The site on this Branchiostoma glutathione transferase poses a mixed chemical problem. Hydrophobic side chains such as leucine, valine and phenylalanine lie alongside charges of both signs, spread over helices, loops and a strand. A binder has to cover the oily parts without leaving charged groups stranded away from water or a partner.

The target sequence is: MAPKYKLTYFDVRARAEPTRLLFAAAGVEYEDVRVQRQDWEALKPTTPMGQLPLLEVDGVTLCQSMSIARFVARETGMDGMTRLERAQADAFVDELEELVPKLAGLLVFTTDETEKEEKAKALDKMIAEKLGRCEKLSGSEGHLVGNSLLWCDLVFYNIAYNIEELYKAGTLQSYPKLAKVYDTVKANPRIAKWVAERPAGQFNI

The starting binder is a nanobody: EVQLVESGGGLVQAGESLRLSCAASGSLTIYLEVGWYRQPPGKQREGVAAIYPFGLIKYAESVKGRFAISKANAKNTVYLQMNSLRPEDTAVYYCKVWGRMQNYWGQGTQVTVSS

Co-folded model of the target and the binder:
């Protein structure tokens, strides 16, 4: 019997990984479809917005990576325990997601060494400002919001993982509450299993 | 810290082919640029070919259509297939990877193309 959810993306973490982490944390099975570059040219015209990721559920195709993630968070009960916690979780996600295009722009799309240096200075400032704000607002017991694992914790974990592993290791040392959120997500048995077993892909990004 | 070891260089005649290999001491998937550079005699090191995320491959104009770069993640190896070699392709060829804001270079392998 096919799983209820079918997630389609490239063979990398990138914009699909928040949704994959949500499915893993919830213990929800899904079809993790990974498109190769040579297959994308034929697939692209058939997609609603000419982009990936896509989530198929109940005969409907959903687009836009963070809309998909928010939908799955709601489906799995990880969007927030109350209406105000949901709003707070959304605010963390919105704040942190502003880092994603800057990280990608530097790490994936910049090849010039001088440009890399300039972008790194700007990115360091942005990381310090955003993580500093998130540190002040974060809960102190391993969750950004409330007392339960929510999708904002997973979005944070994914961004922080990329900063630590692909950019500058040790960044979280300056943010003790955020470091505790990171460690709490990392220690989650379903997340740990997924991270250990997930495909390496063409690039670990 | 990754170590990169090039092999497959040598002396060949113009028009012939060579395949260079670069063996990495660890996984290549953690690097966001994997490529080949060369340093011709008496000249600065120049880019030859590179693989970037999402299947983007770039070649120097002088080698387009003749050289092909590839990566075998299962073998932690980068290849450069060099066809229709010309005397001006004579150079020391270096493997390079970039990740965590750092470049890592191999020791290089000599390619000499005689007319």
């Amino acid at each position: 019997m096919a799983p209820k959810y079918k997630l389609t993306y490239f063979d990398v973490r990138a914009r699909a990984e928040p949704t994959r982490l949500l499915f893993a944390a919830a213990g929800v099975e899904y079809e993790d479809v990974r498109v190769q570059r040579q297959d994308w040219e034929a697939l692209k015209p058939t997609t609603p917005m000419g982009q990936l990721p896509l989530l198929e559920v109940d005969g409907v195709t959903l687009c836009q990576s963070m809309s998909i993630a928010r939908f799955v968070a709601r489906e799995t009960g990880m969007d927030g325990m109350t209406r105000l916690e949901r709003a707070q979780a959304d605010a963390f996600v919105d704040e942190l997601e502003e880092l994603v295009p800057k990280l990608a722009g530097l790490l994936v799309f910049t090849t010039d060494e001088t440009e890399k240096e300039e972008k790194a200075k700007a990115l360091d400032k942005m990381i310090a400002e955003k993580l500093g704000r998130c540190e002040k607002l974060s809960g102190s017991e391993g969750h950004l919001v409330g007392n339960s694992l929510l999708w904002c914790d997973l979005v944070f974990y994914n961004i922080a993982y990329n900063i630590e592993e692909l950019y500058k290791a040790g960044t979280l040392q300056s943010y003790p509450k955020l470091a505790k959120v990171y460690d709490t997500v990392k220690a989650n048995p379903r997340i740990a299993k997924w991270v250990a077993e997930r495909p390496a892909g063409q690039f670990n990004i | 810290e990754v170590q990169l070891v090039e092999s497959g260089g040598g002396l060949v005649q113009a028009g012939e082919s060579l395949r260079l290999s670069c063996a990495a001491s660890g996984s290549l998937t953690i690097y966001l640029e994997v490529g080949w550079y060369r340093q011709p005699p008496g000249k600065q090191r120049e880019g030859v070919a590179a693989i970037y995320p999402f299947g983007l491959i770039k070649y120097a104009e002088s080698v387009k259509g003749r050289f092909a770069i590839s990566k075998a993640n299962a073998k932690n190896t980068v290849y450069l297939q060099m066809n229709s070699l010309r005397p001006e392709d004579t150079a020391v060829y270096y493997c390079k990877v970039w990740g965590r804001m750092q470049n890592y270079w191999g020791q290089g392998t000599q390619v000499t193309v005689s007319s």

Residues are numbered sequentially along each chain, not by an antibody scheme. Every structure and binding effect described here comes from computation rather than experiment. Each candidate is compared with the parent sequence, the best design up to that point.

## Candidate 1: P53Y

The binder's P53, in CDR2, rests against target V108 and F203. Is P53Y a gain-of-affinity substitution?

Result: No, it reduces predicted affinity. The variant cannot be placed reliably on the target. Tyrosine is much larger than proline and probably overfills the space between these hydrophobic residues.

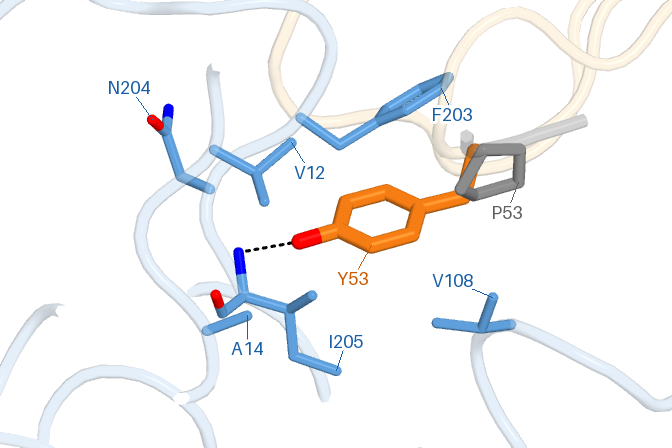
P53Y near target V12, V108 and F203, with the old side chain gray, the new one orange and target residues blue. Throughout, dashed lines are the polar contacts of just the one model drawn; some don't hold up in repeat predictions, and the text doesn't count them.

## Candidate 2: W98D

In CDR3, the binder's W98 lies against target L107 and K116. Is this binder improved by W98D?

Result: It appears not; predicted binding worsens, and no dependable binding mode emerges. Aspartate could in principle pair with the lysine, but it likely cannot replace the broad ring that covers the leucine.

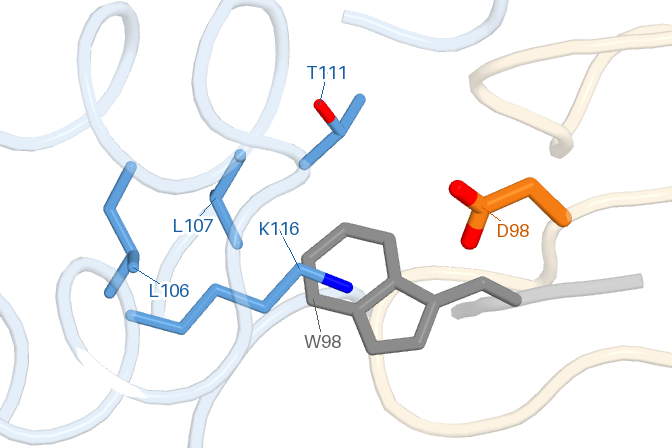
W98D beside target L106, L107, T111 and K116.

## Candidate 3: R100V

The binder's R100, also in CDR3, forms a salt bridge with target E165, hydrogen-bonds to its backbone, and lies along E165 and L166. Does the R100V variant gain or lose affinity?

Result: It loses predicted affinity, and its placement becomes uncertain. Valine lacks arginine's reach, charge and side-chain hydrogen-bond donors, any of which could matter here.

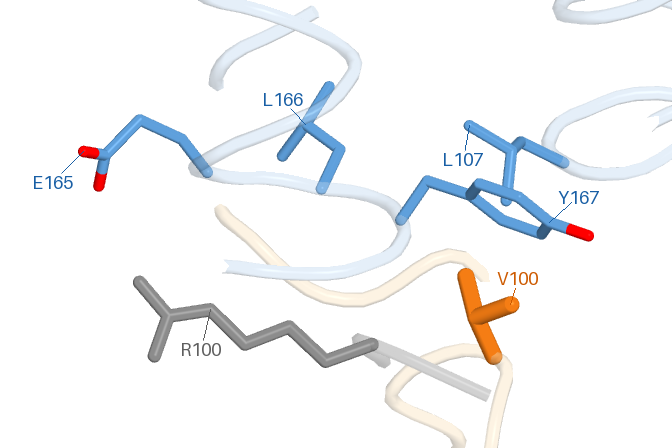
R100V, laid onto the parent's pose, near target E165, L166 and Y167.

## Candidate 4: I51Y

The binder's I51, in CDR2, contacts target F203. What effect does I51Y have on binding?

Result: Unfavourable: modelled binding suffers, with no trustworthy arrangement of the complex. Pairing aromatic rings sounds attractive, but tyrosine may be too bulky for the space isoleucine occupies.

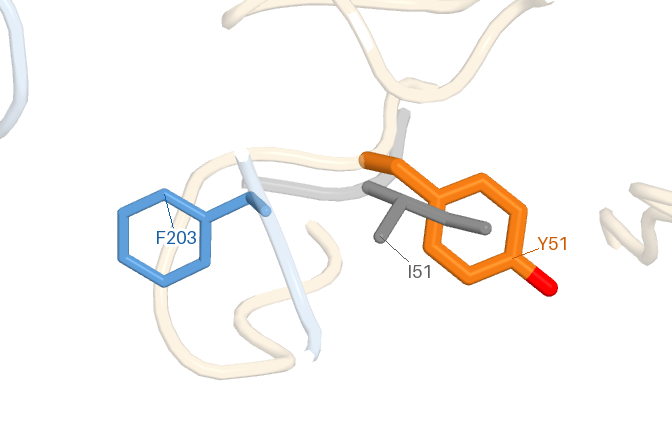
I51Y beside target F203.

## Candidate 5: I30L

In CDR1, the binder's I30 only grazes target L166 and N204. Would I30L be a gain or a loss for binding?

Result: A predicted gain, and I30L joins the parent sequence. The leucine itself merely brushes target N204. Elsewhere, binder T29 picks up target A200 and binder F54 picks up target F203, while binder L32 loses target I205. Moving the side-chain branch away from the backbone may let the loops settle differently, making the benefit indirect.

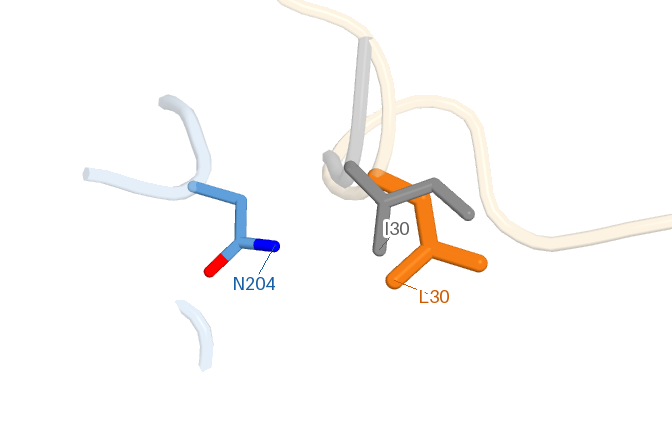
I30L beside target N204.

## Candidate 6: G55D

The binder's G55, in CDR2, has no persistent contact with the target. Does G55D leave affinity intact?

Result: Yes, predicted affinity is about the same, and the parent keeps its glycine. The aspartate skims target Q202, and binder F54 gains contact with target R37. The new charge probably stays mostly in water, where it contributes little.

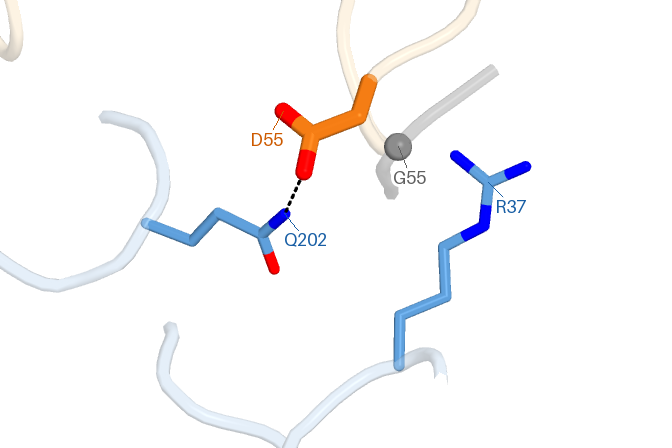
G55D near target R37 and Q202.

## Candidate 7: E33L/F54L

The binder's E33, in CDR1, forms a salt bridge with target K116. Its F54, in CDR2, nestles among target V12, V108, F109 and F203, with a backbone hydrogen bond involving target R37. Does E33L/F54L increase affinity?

Result: No, predicted affinity falls sharply, and the binder has no reliable position. One mutation removes a charge partner and the other shrinks a well-surrounded hydrophobic side chain. Either or both could be responsible.

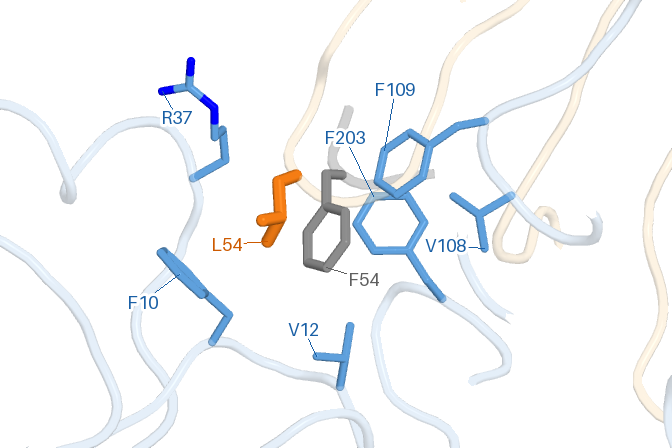
F54L among target F10, V12, R37, V108, F109 and F203.

## Candidate 8: L30Y/N103D

In the parent, binder L30 brushes target N204, and binder N103, in CDR3, lightly contacts target E113. Is the binder improved by L30Y/N103D?

Result: It appears not; modelled binding is far worse, and no convincing complex forms. Tyrosine may crowd CDR1, and aspartate may repel target E113, but this pair cannot separate those explanations.

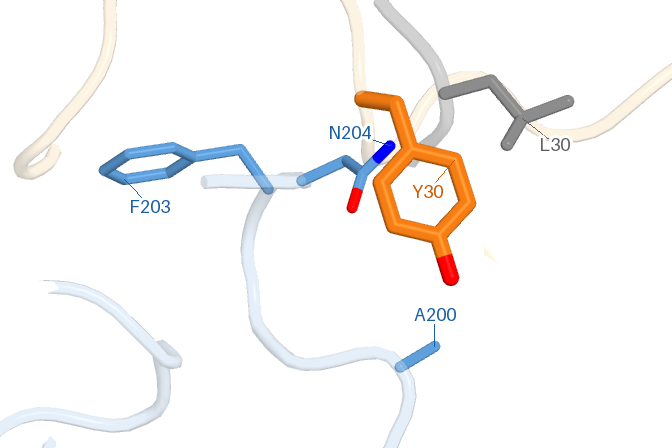
L30Y, laid onto the parent's pose, near target A200, F203 and N204.

## Candidate 9: P53F

Binder P53 still sits against target V108 and F203. Does the P53F variant gain or lose affinity?

Result: It loses a great deal of predicted affinity and cannot be positioned with confidence. Phenylalanine lacks tyrosine's hydroxyl yet also fares poorly, which points to ring size rather than polarity as the trouble.

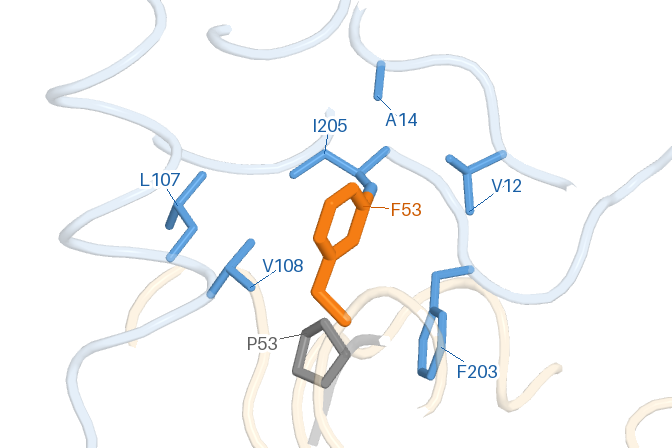
P53F near target V12, L107, V108 and F203.

## Candidate 10: R100L

The parent's R100 retains its salt bridge and backbone hydrogen bond with target E165, and its contact with target L166. How does R100L affect binding?

Result: Very unfavourably: predicted binding suffers badly, and the binding mode is unresolved. Leucine offers more hydrophobic reach than valine, but that apparently cannot replace arginine's polar interactions.

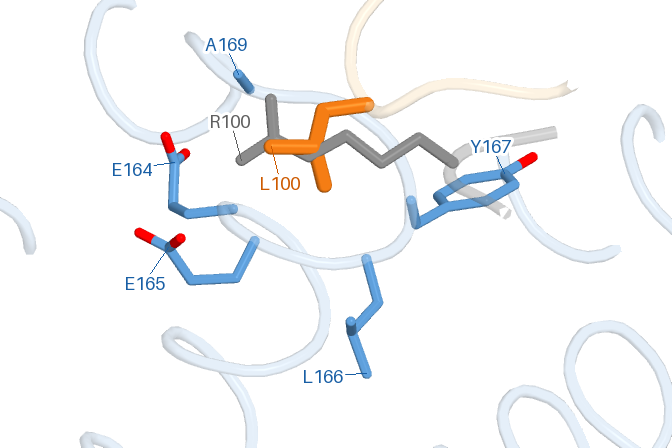
R100L near target E164, E165, L166 and Y167.

## Candidate 11: R100T

This mutation puts a small polar residue in place of the same arginine, which lies along target E165 and L166. Would R100T be a gain or a loss?

Result: A large predicted loss, again without a dependable placement. A short hydroxyl-bearing side chain does not rescue the position. All three replacements suggest a need for length, positive charge or both.

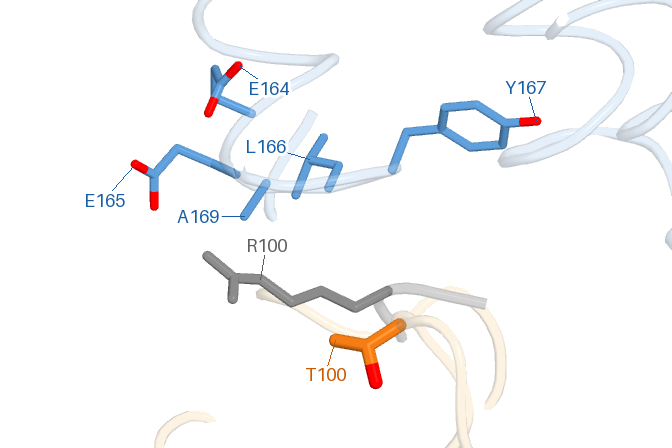
R100T, laid onto the parent's pose, near target E164, E165, L166 and Y167.

## Candidate 12: P53A/K96R

Binder P53 contacts target V108 and F203, while binder K96, in CDR3, only just reaches target E113. Does P53A/K96R leave affinity intact?

Result: Predicted affinity actually increases, and both mutations enter the parent sequence. A53 keeps target V108 but gives up F203. R96 forms a salt bridge with target E113, though it also approaches the like-charged target K116.

Binder F54 gains target R37 and I205. Binder T29 loses target A200 and changes how it hydrogen-bonds to target N204, and binder L32 loses target F203. The new salt bridge or a roomier CDR2 could explain the gain, but neither mutation is tested alone.

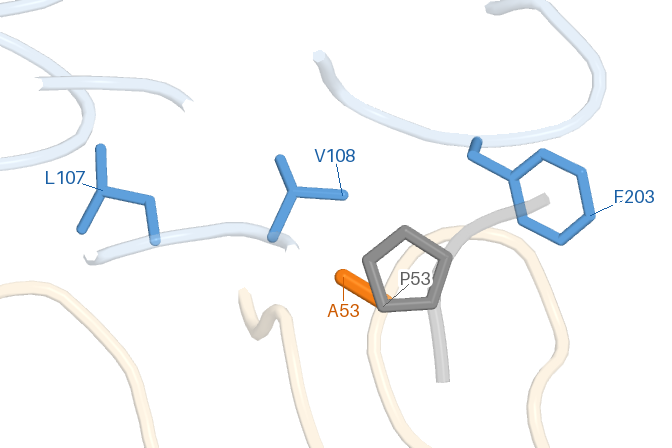
P53A beside target L107, V108 and F203.

## Candidate 13: E33D

Binder E33 pairs with target K116, and aspartate carries the same charge on a shorter side chain. Is E33D a gain-of-affinity substitution?

Result: No, it greatly reduces predicted affinity and leaves the complex poorly defined. Charge alone seems insufficient: the carboxylate probably needs glutamate's extra methylene to reach the lysine. The loss of E33 may therefore have contributed to the E33L/F54L result.

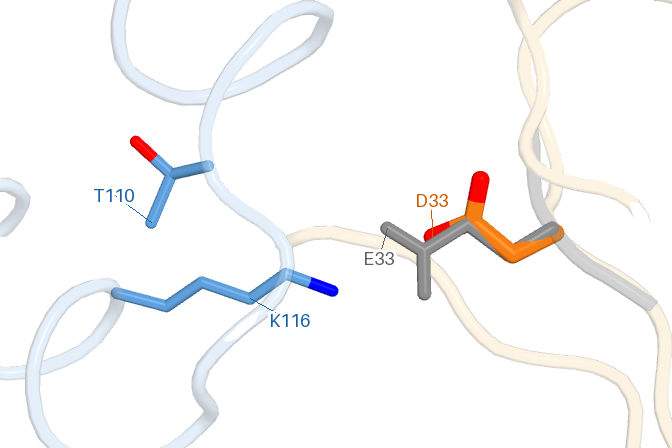
E33D, laid onto the parent's pose, near target T110 and K116.

## Candidate 14: L32I

In CDR1, the binder's L32 leans on target L107. Is this binder improved by L32I?

Result: It appears not; predicted binding worsens greatly. I32 contacts target F203 instead of L107. Binder T29 loses its hydrogen bond with target N204, binder F54 loses target F10, and binder R100 no longer lies snugly against target E165. Branching next to the backbone may shift the loop enough to disturb all three CDRs.

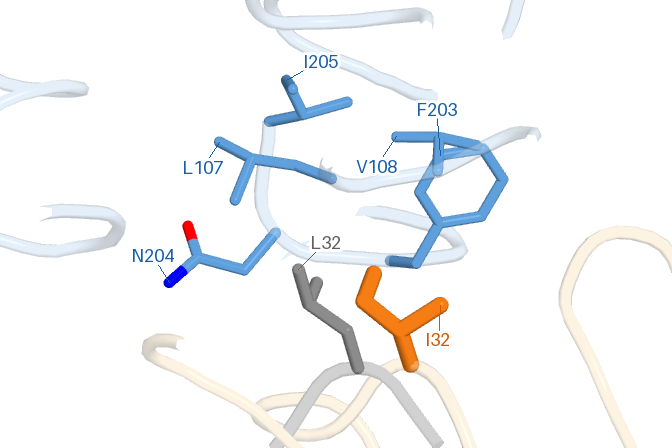
L32I near target L107, V108, F203 and I205.

## Candidate 15: G99R

The binder's G99, between W98 and R100 in CDR3, makes no lasting target contact. Does the G99R variant gain or lose affinity?

Result: It gains predicted affinity, and the mutation is kept. R99 only grazes target E165, but binder R100 gains contacts with target Y167 and A169. Replacing glycine may steady the loop, and extra positive charge may suit the nearby glutamates. The contacts do not settle which matters.

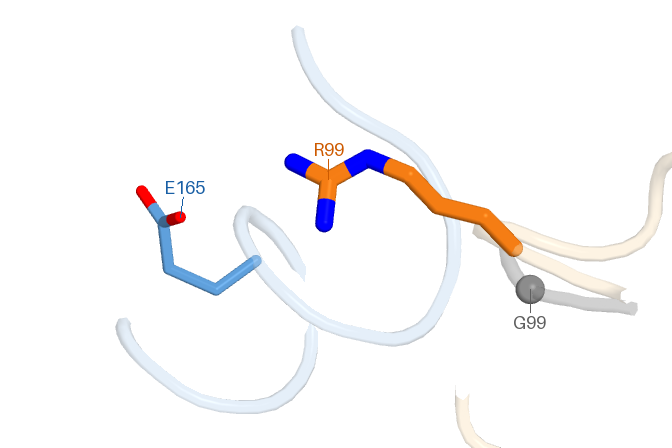
G99R beside target E165.

## What this target wants

The best design carries I30L/P53A/K96R/G99R. Its modelled interface is confident, and its predicted binding is far better than that of the starting nanobody.

Its sequence is: EVQLVESGGGLVQAGESLRLSCAASGSLTLYLEVGWYRQPPGKQREGVAAIYAFGLIKYAESVKGRFAISKANAKNTVYLQMNSLRPEDTAVYYCRVWRRMQNYWGQGTQVTVSS

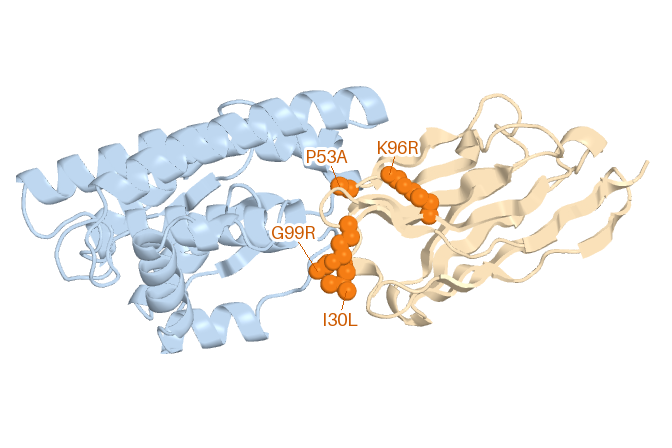
The final complex, with the target pale blue, the binder pale orange and side chains that differ from the start as orange spheres.

The predictions favor charged side chains with enough reach. Binder R100 pairs with target E165 and hydrogen-bonds to the backbone of E164 and E165, while binder E33 meets target K116. Binder R96 pairs with target E113, although its benefit is not separated from that of A53.

They also favor well-fitted hydrophobic groups. Binder W98 and L32 cover target L107, and a small residue at binder position 53, proline or alanine, fits against target V108. Binder F54 lies among target F10, R37, F203 and I205, and binder M101 against target L106 and Y167, though neither is tested alone. At the margins, leucine at binder position 30 and arginine at 99 appear to help, perhaps through their neighbours.

The binder changes to avoid, by these predictions, are aromatic rings at 53, tyrosine at 51, aspartate at 98, and shorter uncharged residues at 100. Even E33D and L32I are costly in the models, so this site seems to demand the right length and shape as well as the right chemistry.